Scientist: The starting design is a 63-residue helical minibinder against an acylphosphatase from the Parcubacteria group.

The target sequence is: MGAAKRLVARVYGEVQGVSFRSFVAKKAWELGLTGFVRNETDGTVYLEAEGEEEKLEDLVAACREGNPYARIRDVRTELGETLKKFEGFTIA

The starting binder is: QYDFDLEKLPKSAQGLFQEALDELEAGNRDKARQYYRMLKGEEDQYGSTFSYYVDEFKKYLNQ

Modelled complex:
Amino acid sequence: MGAAKRLVARVYGEVQGVSFRSFVAKKAWELGLTGFVRNETDGTVYLEAEGEEEKLEDLVAACREGNPYARIRDVRTELGETLKKFEGFTIA
Amino acid sequence: QYDFDLEKLPKSAQGLFQEALDELEAGNRDKARQYYRMLKGEEDQYGSTFSYYVDEFKKYLNQ
């Protein structure tokens, strides 16, 4: 098991009001990642996730693909080694 | 087994709610509780019918 990393991501597009946060949370649970996802007042979705880098990359790929109702314009990411050590993955 | 008219919900909510019901009907209580948290988190984006259904789902979950 590799060292855990922390992903910060912001998702741009038609991503609110379409159950996208639930889509992200479900993927994170399947991948064994901890963190959170929330809607931002600027219309974006913001998330932080922690776990194995390969699993974090899988989560980013899922965000770029989106669920059937979201329209993803862009996903911006930042990866770091400083952990907040979240408990579980939550919708905020 | 549970009587929800999901066609009254927005299409993006119908799929999520059906998945939650599938877990509840299967007796997968831990997964159904995870779905409840997802449904509760989405209440700010959906209307009063959705919120009513989420409350009813919680009642079945707690039985």
């Amino acid at each position: 098991m590799g060292a855990a990393k922390r992903l910060v991501a912001r998702v741009y597009g038609e991503v609110q009001g379409v159950s996208f946060r639930s889509f992200v949370a479900k993927k994170a649970w399947e991948l064994g990642l901890t963190g959170f996802v929330r809607n931002e007042t600027d219309g974006t979705v913001y998330l932080e996730a922690e776990g194995e880098e390969e699993k974090l990359e899988d989560l980013v790929a899922a965000c770029r693909e989106g669920n059937p109702y979201a329209r993803i314009r862009d996903v911006r990411t930042e990866l770091g080694e400083t952990l907040k050590k979240f408990e579980g993955f939550t919708i905020a | 087994q549970y009587d929800f008219d999901l066609e009254k919900l927005p299409k993006s909510a119908q799929g999520l709610f059906q998945e939650a019901l599938d877990e509840l009907e299967a007796g997968n209580r831990d997964k159904a509780r995870q779905y409840y948290r997802m449904l509760k988190g989405e209440e700010d984006q959906y209307g009063s019918t959705f919120s009513y259904y989420v409350d009813e789902f919680k009642k079945y979950l707690n039985q």

How does it sit on the target?

Colleague: The prediction doesn't settle on a reliable placement for it. All structures and effects on binding here are computed, not measured. Each variant is built from the running best and compared with it, beginning with this design.

Scientist: What does E42H do in the binder's second helix?

Colleague: E42H is predicted to destabilize the complex. It exchanges a flexible, negatively charged side chain for a mostly neutral ring. Neither version has a dependable pose, so I can't tie the result to a contact.

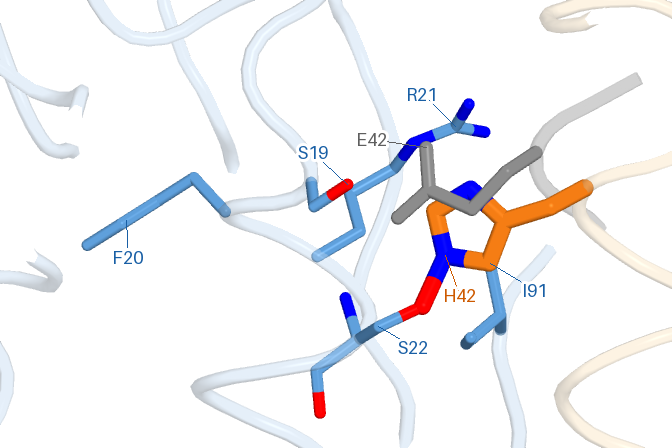
E42H is shown with the old side chain in gray, the new one in orange, and target residues including Ser19, Arg21 and Ser22 in blue. Only one of the repeated predictions is pictured each time, with dashes for its possible hydrogen bonds; the description keeps to bonds found in a majority of the models.

Scientist: And Q45N, further along that helix?

Colleague: Q45N is also predicted to destabilize the complex. Asparagine keeps the amide on a side chain one carbon shorter, but with the placement still uncertain, there is no telling what it reaches.

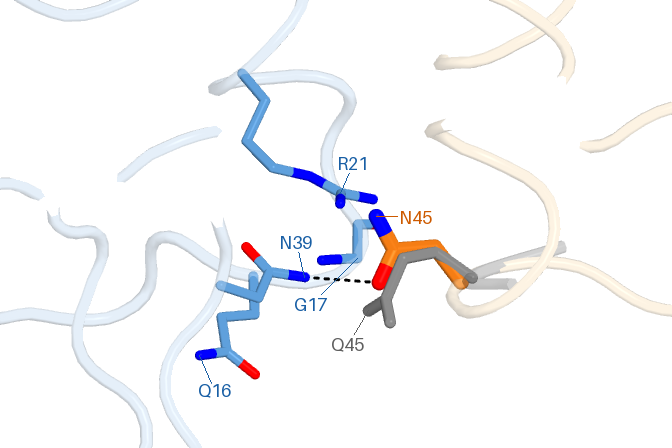
Q45N appears with target Gln16, Gly17, Arg21 and Asn39.

Scientist: What about S12G together with Y35E?

Colleague: The pair is predicted to destabilize the complex. Glycine tends to loosen a helix, here the first, while glutamate replaces an aromatic ring in the second. Either could matter, and no trustworthy pose distinguishes them.

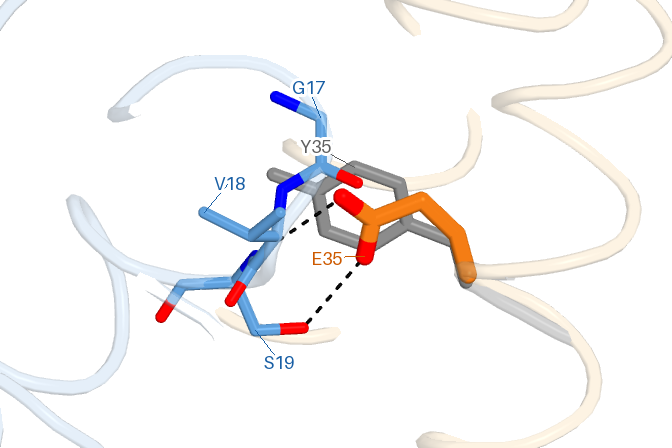
Y35E is shown with target Gly17, Val18 and Ser19, with the old binder laid onto the new pose.

Scientist: How does Y46W fare, in the loop after the second helix?

Colleague: The prediction is that Y46W destabilizes the complex. Tryptophan is bulkier and lacks tyrosine's hydroxyl, though the binder's position is too uncertain to say which difference counts.

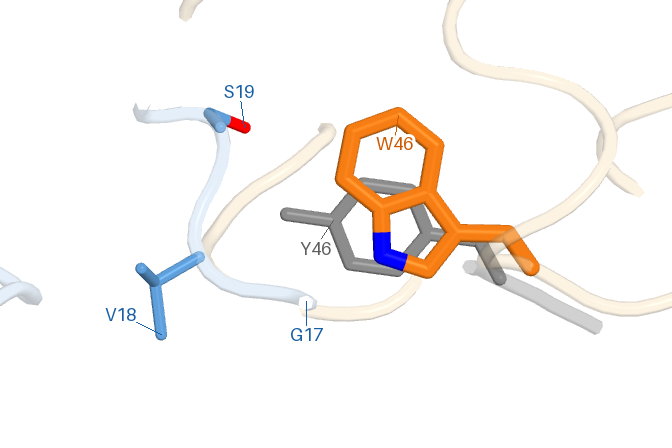
Y46W appears beside target Gly17, Val18 and Ser19.

Scientist: And S12E with D30G?

Colleague: Together they are predicted to destabilize the complex. The first helix gains an acid and the second loses one to glycine. The pose remains unresolved, as does each substitution's share.

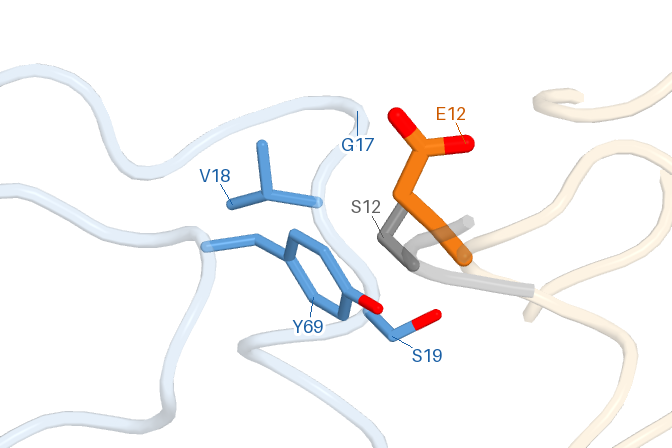
S12E is shown with target Gly17, Val18, Ser19 and Tyr69.

Scientist: What happens with E42D and Q45S?

Colleague: This variant is predicted to destabilize the complex. Both side chains on the second helix get shorter, with position 42 keeping its charge, but there are no reliable contacts to interpret.

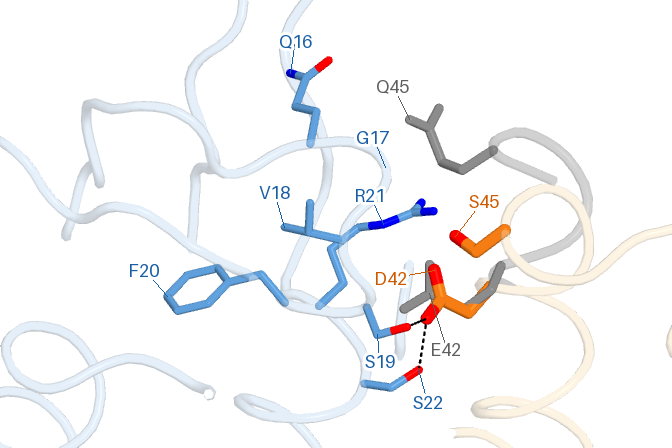
E42D and Q45S appear with the target stretch from Gln16 to Ser22.

Scientist: And E42S alone?

Colleague: E42S is expected to destabilize the complex. Serine gives up both reach and charge, and again the binder has no clear placement. The starting design remains the running best.

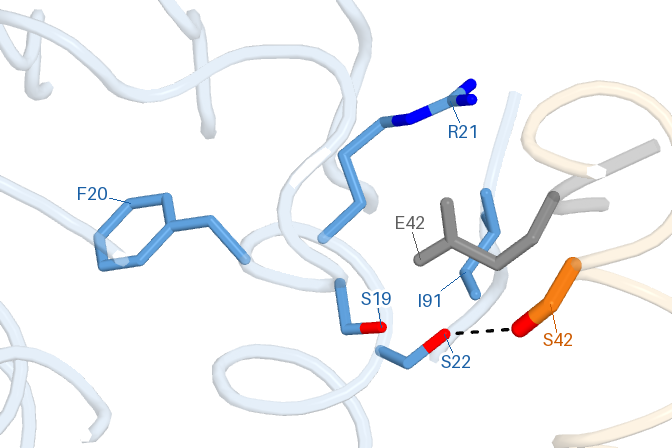
E42S is shown with target Ser19, Phe20, Arg21, Ser22 and Ile91.

Scientist: What does Q45D do?

Colleague: Q45D is predicted to stabilize the complex greatly, and it becomes the running best. The binder now has a credible pose. Its Asp45 forms a salt bridge with target Arg21, hydrogen bonds to target Asn39, and rests against target Gly17 while bonding to that residue's backbone. A carboxylate suits this combination of positive charge and hydrogen bond donors. Since the similarly sized asparagine fares worse than glutamine, I infer that charge matters more than shortening.

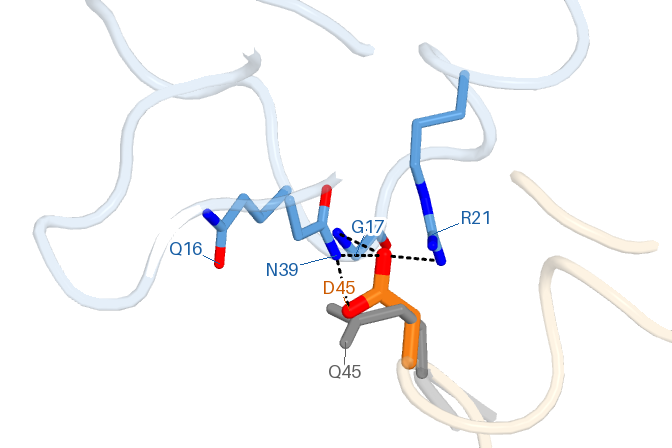
Q45D appears with target Gln16, Gly17, Arg21 and Asn39.

Scientist: With Asp45 carried forward, what about K11Q and Y46L?

Colleague: That pair is predicted to destabilize the complex severely. In the first helix, Gln11 lies against target Tyr69 just as lysine does. In the loop, Leu46 still touches target Gly17 but lacks tyrosine's hydrogen bonds to the side chain and backbone of target Ser19. Elsewhere, binder Ser12 loses its bond to the Gly17 backbone, binder Asp45 stops packing against Gly17, and binder Tyr35 leaves target Lys26. Losing the tyrosine hydroxyl is a plausible cause, but neither substitution is isolated.

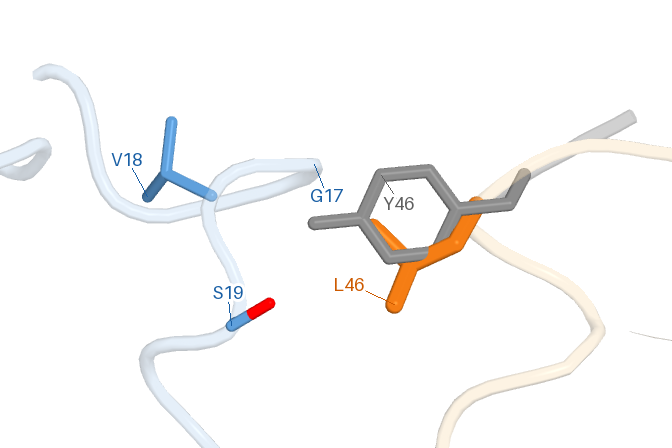
Y46L is shown beside target Gly17, Val18 and Ser19.

Scientist: How about M38F, in the middle of the second helix?

Colleague: M38F is predicted to stabilize the complex and joins Q45D in the running best. Methionine touches target Ser22, Lys26, Trp29 and Ile91, whereas phenylalanine settles against Ala25, Lys26 and Trp29, all on the target helix. A rigid ring probably fits the nonpolar surface made by alanine's methyl, lysine's carbon chain and tryptophan's ring. The gain comes even though target Gly17 loses its backbone bond with binder Ser12 and its packing with binder Tyr46.

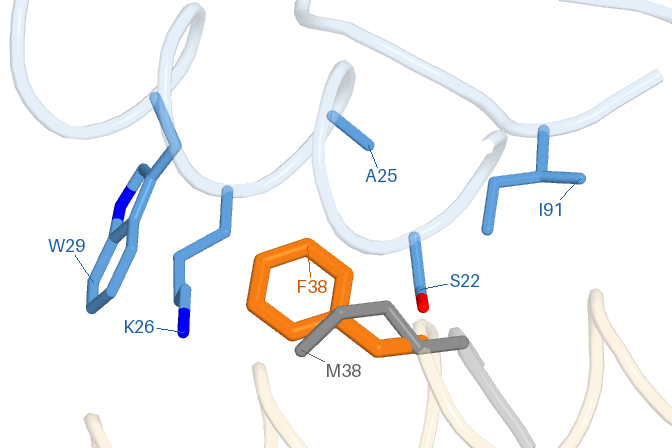
M38F appears with target Ser22, Ala25, Lys26, Trp29 and Ile91.

Scientist: What does S12P do on that background?

Colleague: S12P is predicted to destabilize the complex. Like serine, proline sits against target Val18 and Tyr69 and hydrogen bonds through its backbone to target Ser19, so the contacts don't explain the result. Its ring may constrain the first helix unfavorably, but that is conjecture.

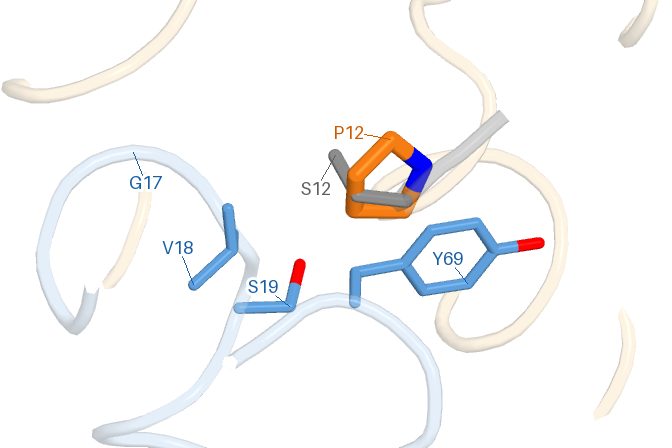
S12P is shown with target Gly17, Val18, Ser19 and Tyr69.

Scientist: And next door, A13T?

Colleague: The modelled effect of A13T is to destabilize the complex. Either residue only grazes target Ser19. Binder Ser12 gains a hydrogen bond to Ser19, and binder Tyr46 gains packing and a bond to the target Gly17 backbone. Meanwhile, binder Leu16 leaves target Ser22, and the binder Gly41 backbone loses its bond to target Arg21. That mixed exchange gives no clear explanation, though branched threonine generally suits helices less well than alanine.

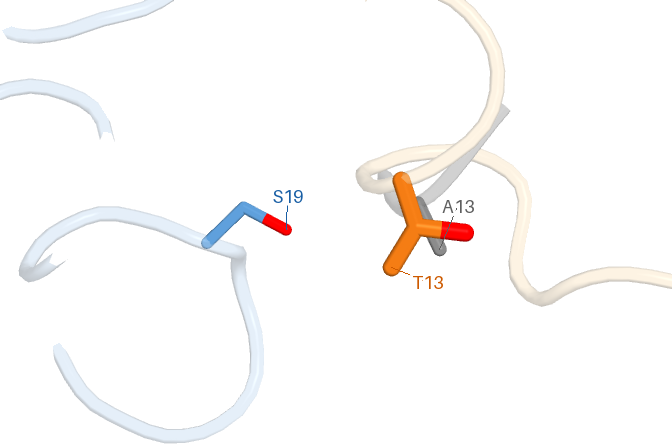
A13T appears beside target Ser19.

Scientist: What happens with D45Q?

Colleague: D45Q is predicted to destabilize the complex sharply. Glutamine keeps the packing and backbone hydrogen bond at target Gly17, but loses the salt bridge to target Arg21 and the bond to target Asn39. This supports the inference that aspartate's value lies in what its carboxylate does beyond Gly17, even with binder Phe38 present.

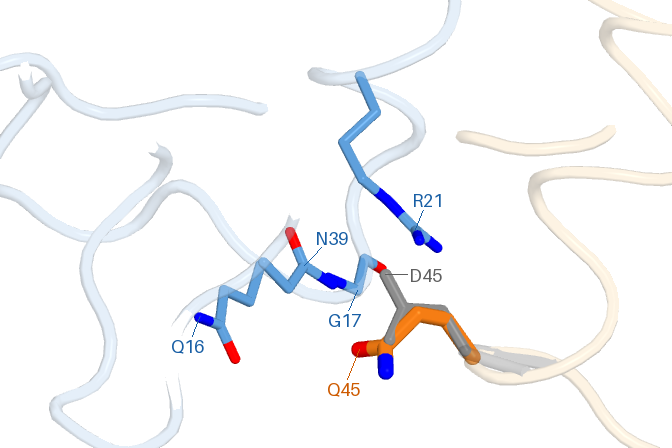
D45Q is shown with target Gln16, Gly17, Arg21 and Asn39.

Scientist: What about G47D in the loop, with F50Y in the third helix?

Colleague: Together they are predicted to stabilize the complex, and both enter the running best. Neither position touches the target consistently, before or after. Binder Leu16 actually loses its packing against target Ser22, and binder Gly41 its backbone bond to target Arg21, so the contacts don't account for the gain. An effect on loop shape or overall charge is possible, and neither substitution can be credited alone.

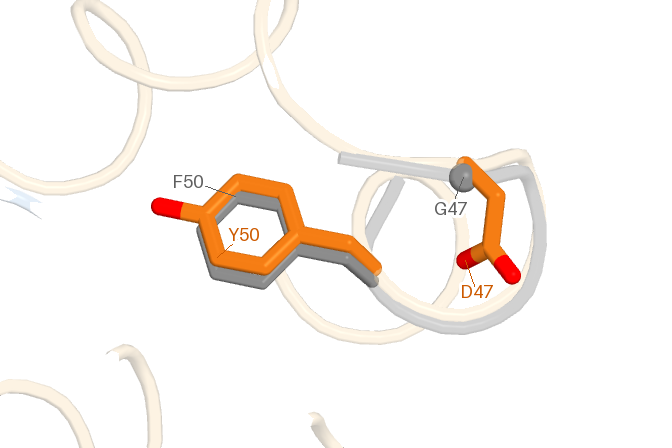
G47D and F50Y are shown with no target residue near enough to draw.

Scientist: And E42K with D45N?

Colleague: This combination is predicted to destabilize the complex heavily. In the running best, Glu42 lies against target Ser19 and Ser22, forms a salt bridge with target Arg21, and hydrogen bonds to the Ser22 side chain and the backbones of Arg21 and Ser22. Binder Asp45 engages the same arginine, along with target Gly17 and Asn39. With one charge reversed and the other neutralized, the binder can no longer be placed reliably. Lysine near Arg21 may add repulsion to the lost attraction, though the two effects can't be separated.

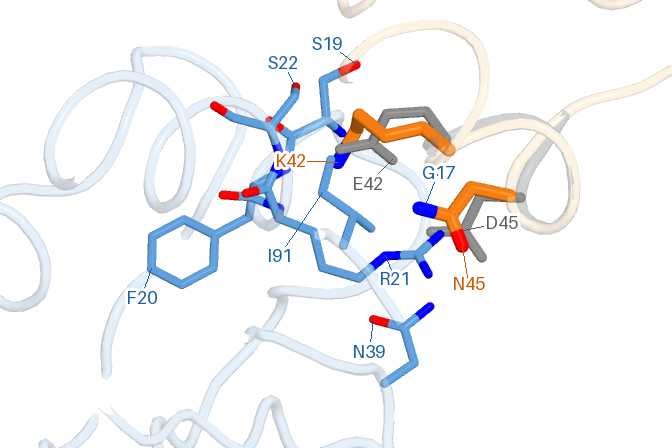
E42K and D45N are laid onto the earlier design's pose, with target residues including Gly17, Arg21, Ser22 and Asn39.

Scientist: How does K11E fare?

Colleague: K11E is predicted to leave stability about unchanged, and it isn't carried forward. Glutamate rests against target Tyr69 as lysine does, suggesting that this contact depends on the carbon chain more than the charge. That tolerance also points toward Y46L as the costly half of its earlier pair, without proving it.

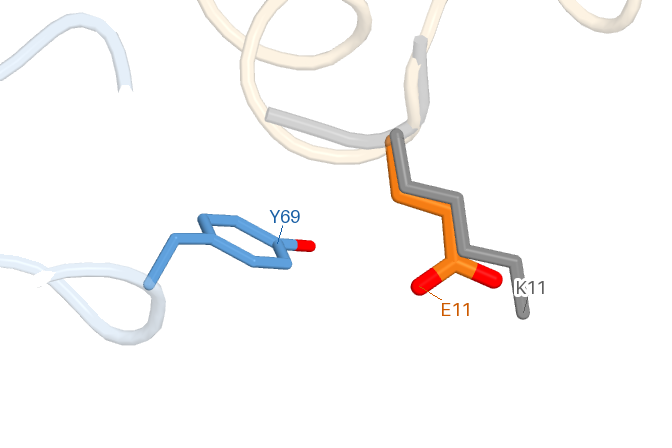
K11E appears beside target Tyr69.

Scientist: What about G41S, in the second helix?

Colleague: G41S is predicted to destabilize the complex greatly. Glycine only brushes target Arg21 and Ile91, while serine packs against Ile91. The binder Phe38 backbone gains a hydrogen bond to target Ser22, but binder Glu42 loses its bond to the Arg21 backbone. My inference is that space is tight here, and even a small side chain disturbs the neighboring glutamate.

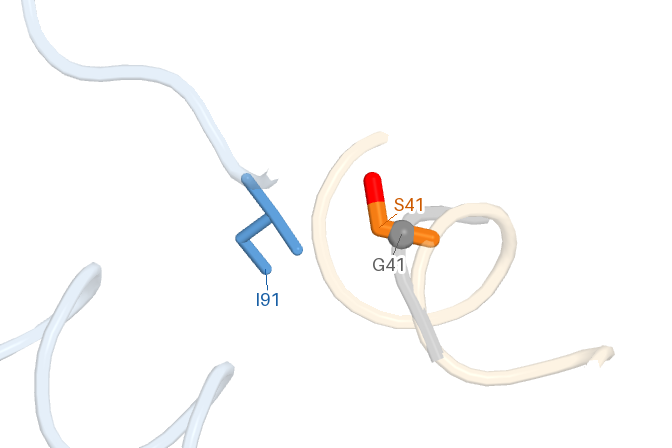
G41S is shown with target Ile91.

Scientist: And E42N?

Colleague: E42N is expected to destabilize the complex strongly. Asparagine still touches target Ser19 and hydrogen bonds to it and to target Ser22, but the salt bridge and backbone bond to target Arg21 disappear. Binder Asp45 also trades its bond to target Asn39 for one to the Ser19 backbone. Polarity alone seems insufficient, and glutamate's charge and reach probably both matter.

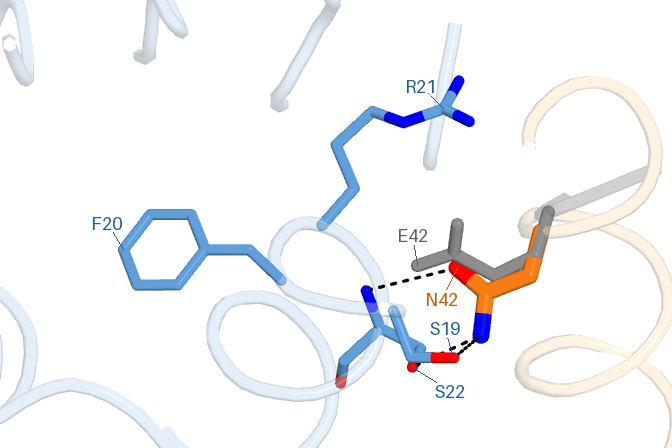
E42N appears with target Ser19, Phe20, Arg21 and Ser22.

Scientist: What does R37K do?

Colleague: R37K is predicted to make little difference to stability, so the running best keeps arginine. Both residues are positive, and from this spot on the second helix both merely skim target Ile91.

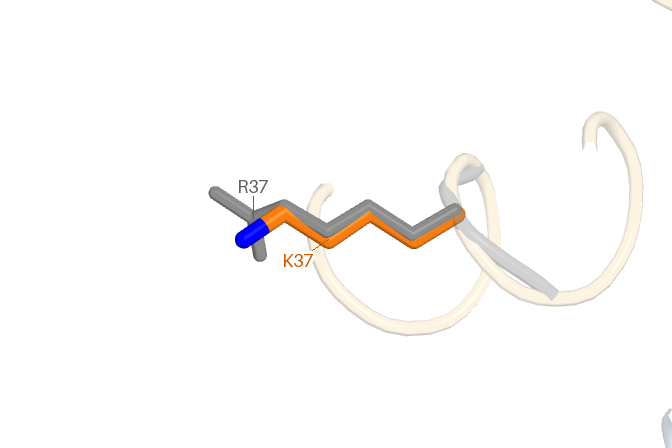
R37K is shown with no target residue close enough to draw.

Scientist: Which design comes out best overall?

Colleague: The one carrying M38F, Q45D, G47D and F50Y. It is predicted to form a far more stable complex than the starting design, with a confidently modelled interface.

Its sequence is: QYDFDLEKLPKSAQGLFQEALDELEAGNRDKARQYYRFLKGEEDDYDSTYSYYVDEFKKYLNQ

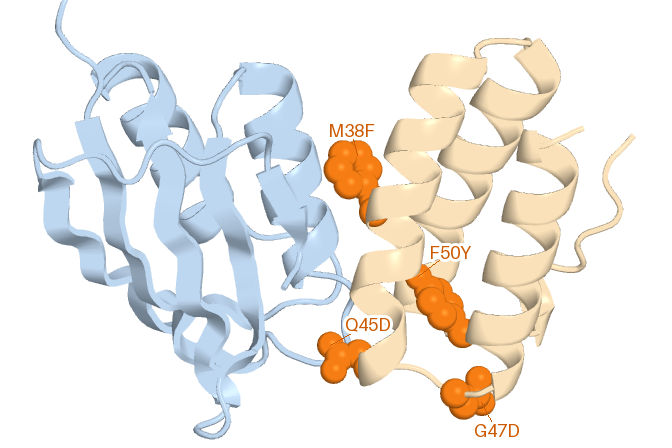
The whole final complex has the target in pale blue and the binder in pale orange, with side chains that differ from the start as orange spheres.

Scientist: So what does this target want from a binder?

Colleague: The predictions favor acids on the second helix, gathered around target Arg21. Binder position 42 is best served by glutamate, which reaches the backbone at the start of the target helix, and position 45 by aspartate, which also engages target Gly17 and Asn39. Binder Asp44 pairs with Arg21 too, and binder Glu19 with target Lys26, though no variant probes them.

They also favor an aromatic ring at binder position 38 against target Ala25, Lys26 and Trp29, a patch that binder Lys31, Gln34 and Tyr35 help cover. Along the target loop, they favor tyrosine at binder position 46 for bonding to Ser19, and serine at 12 beside Val18. Binder Asp47 and Tyr50 are favored as a pair for unclear reasons, while positions 11 and 37 appear tolerant.

The predictions argue against proline at 12, threonine at 13 and replacing the tyrosine at 46. Above all, they favor keeping glycine at 41 and avoiding any loss of negative charge at 42 or 45.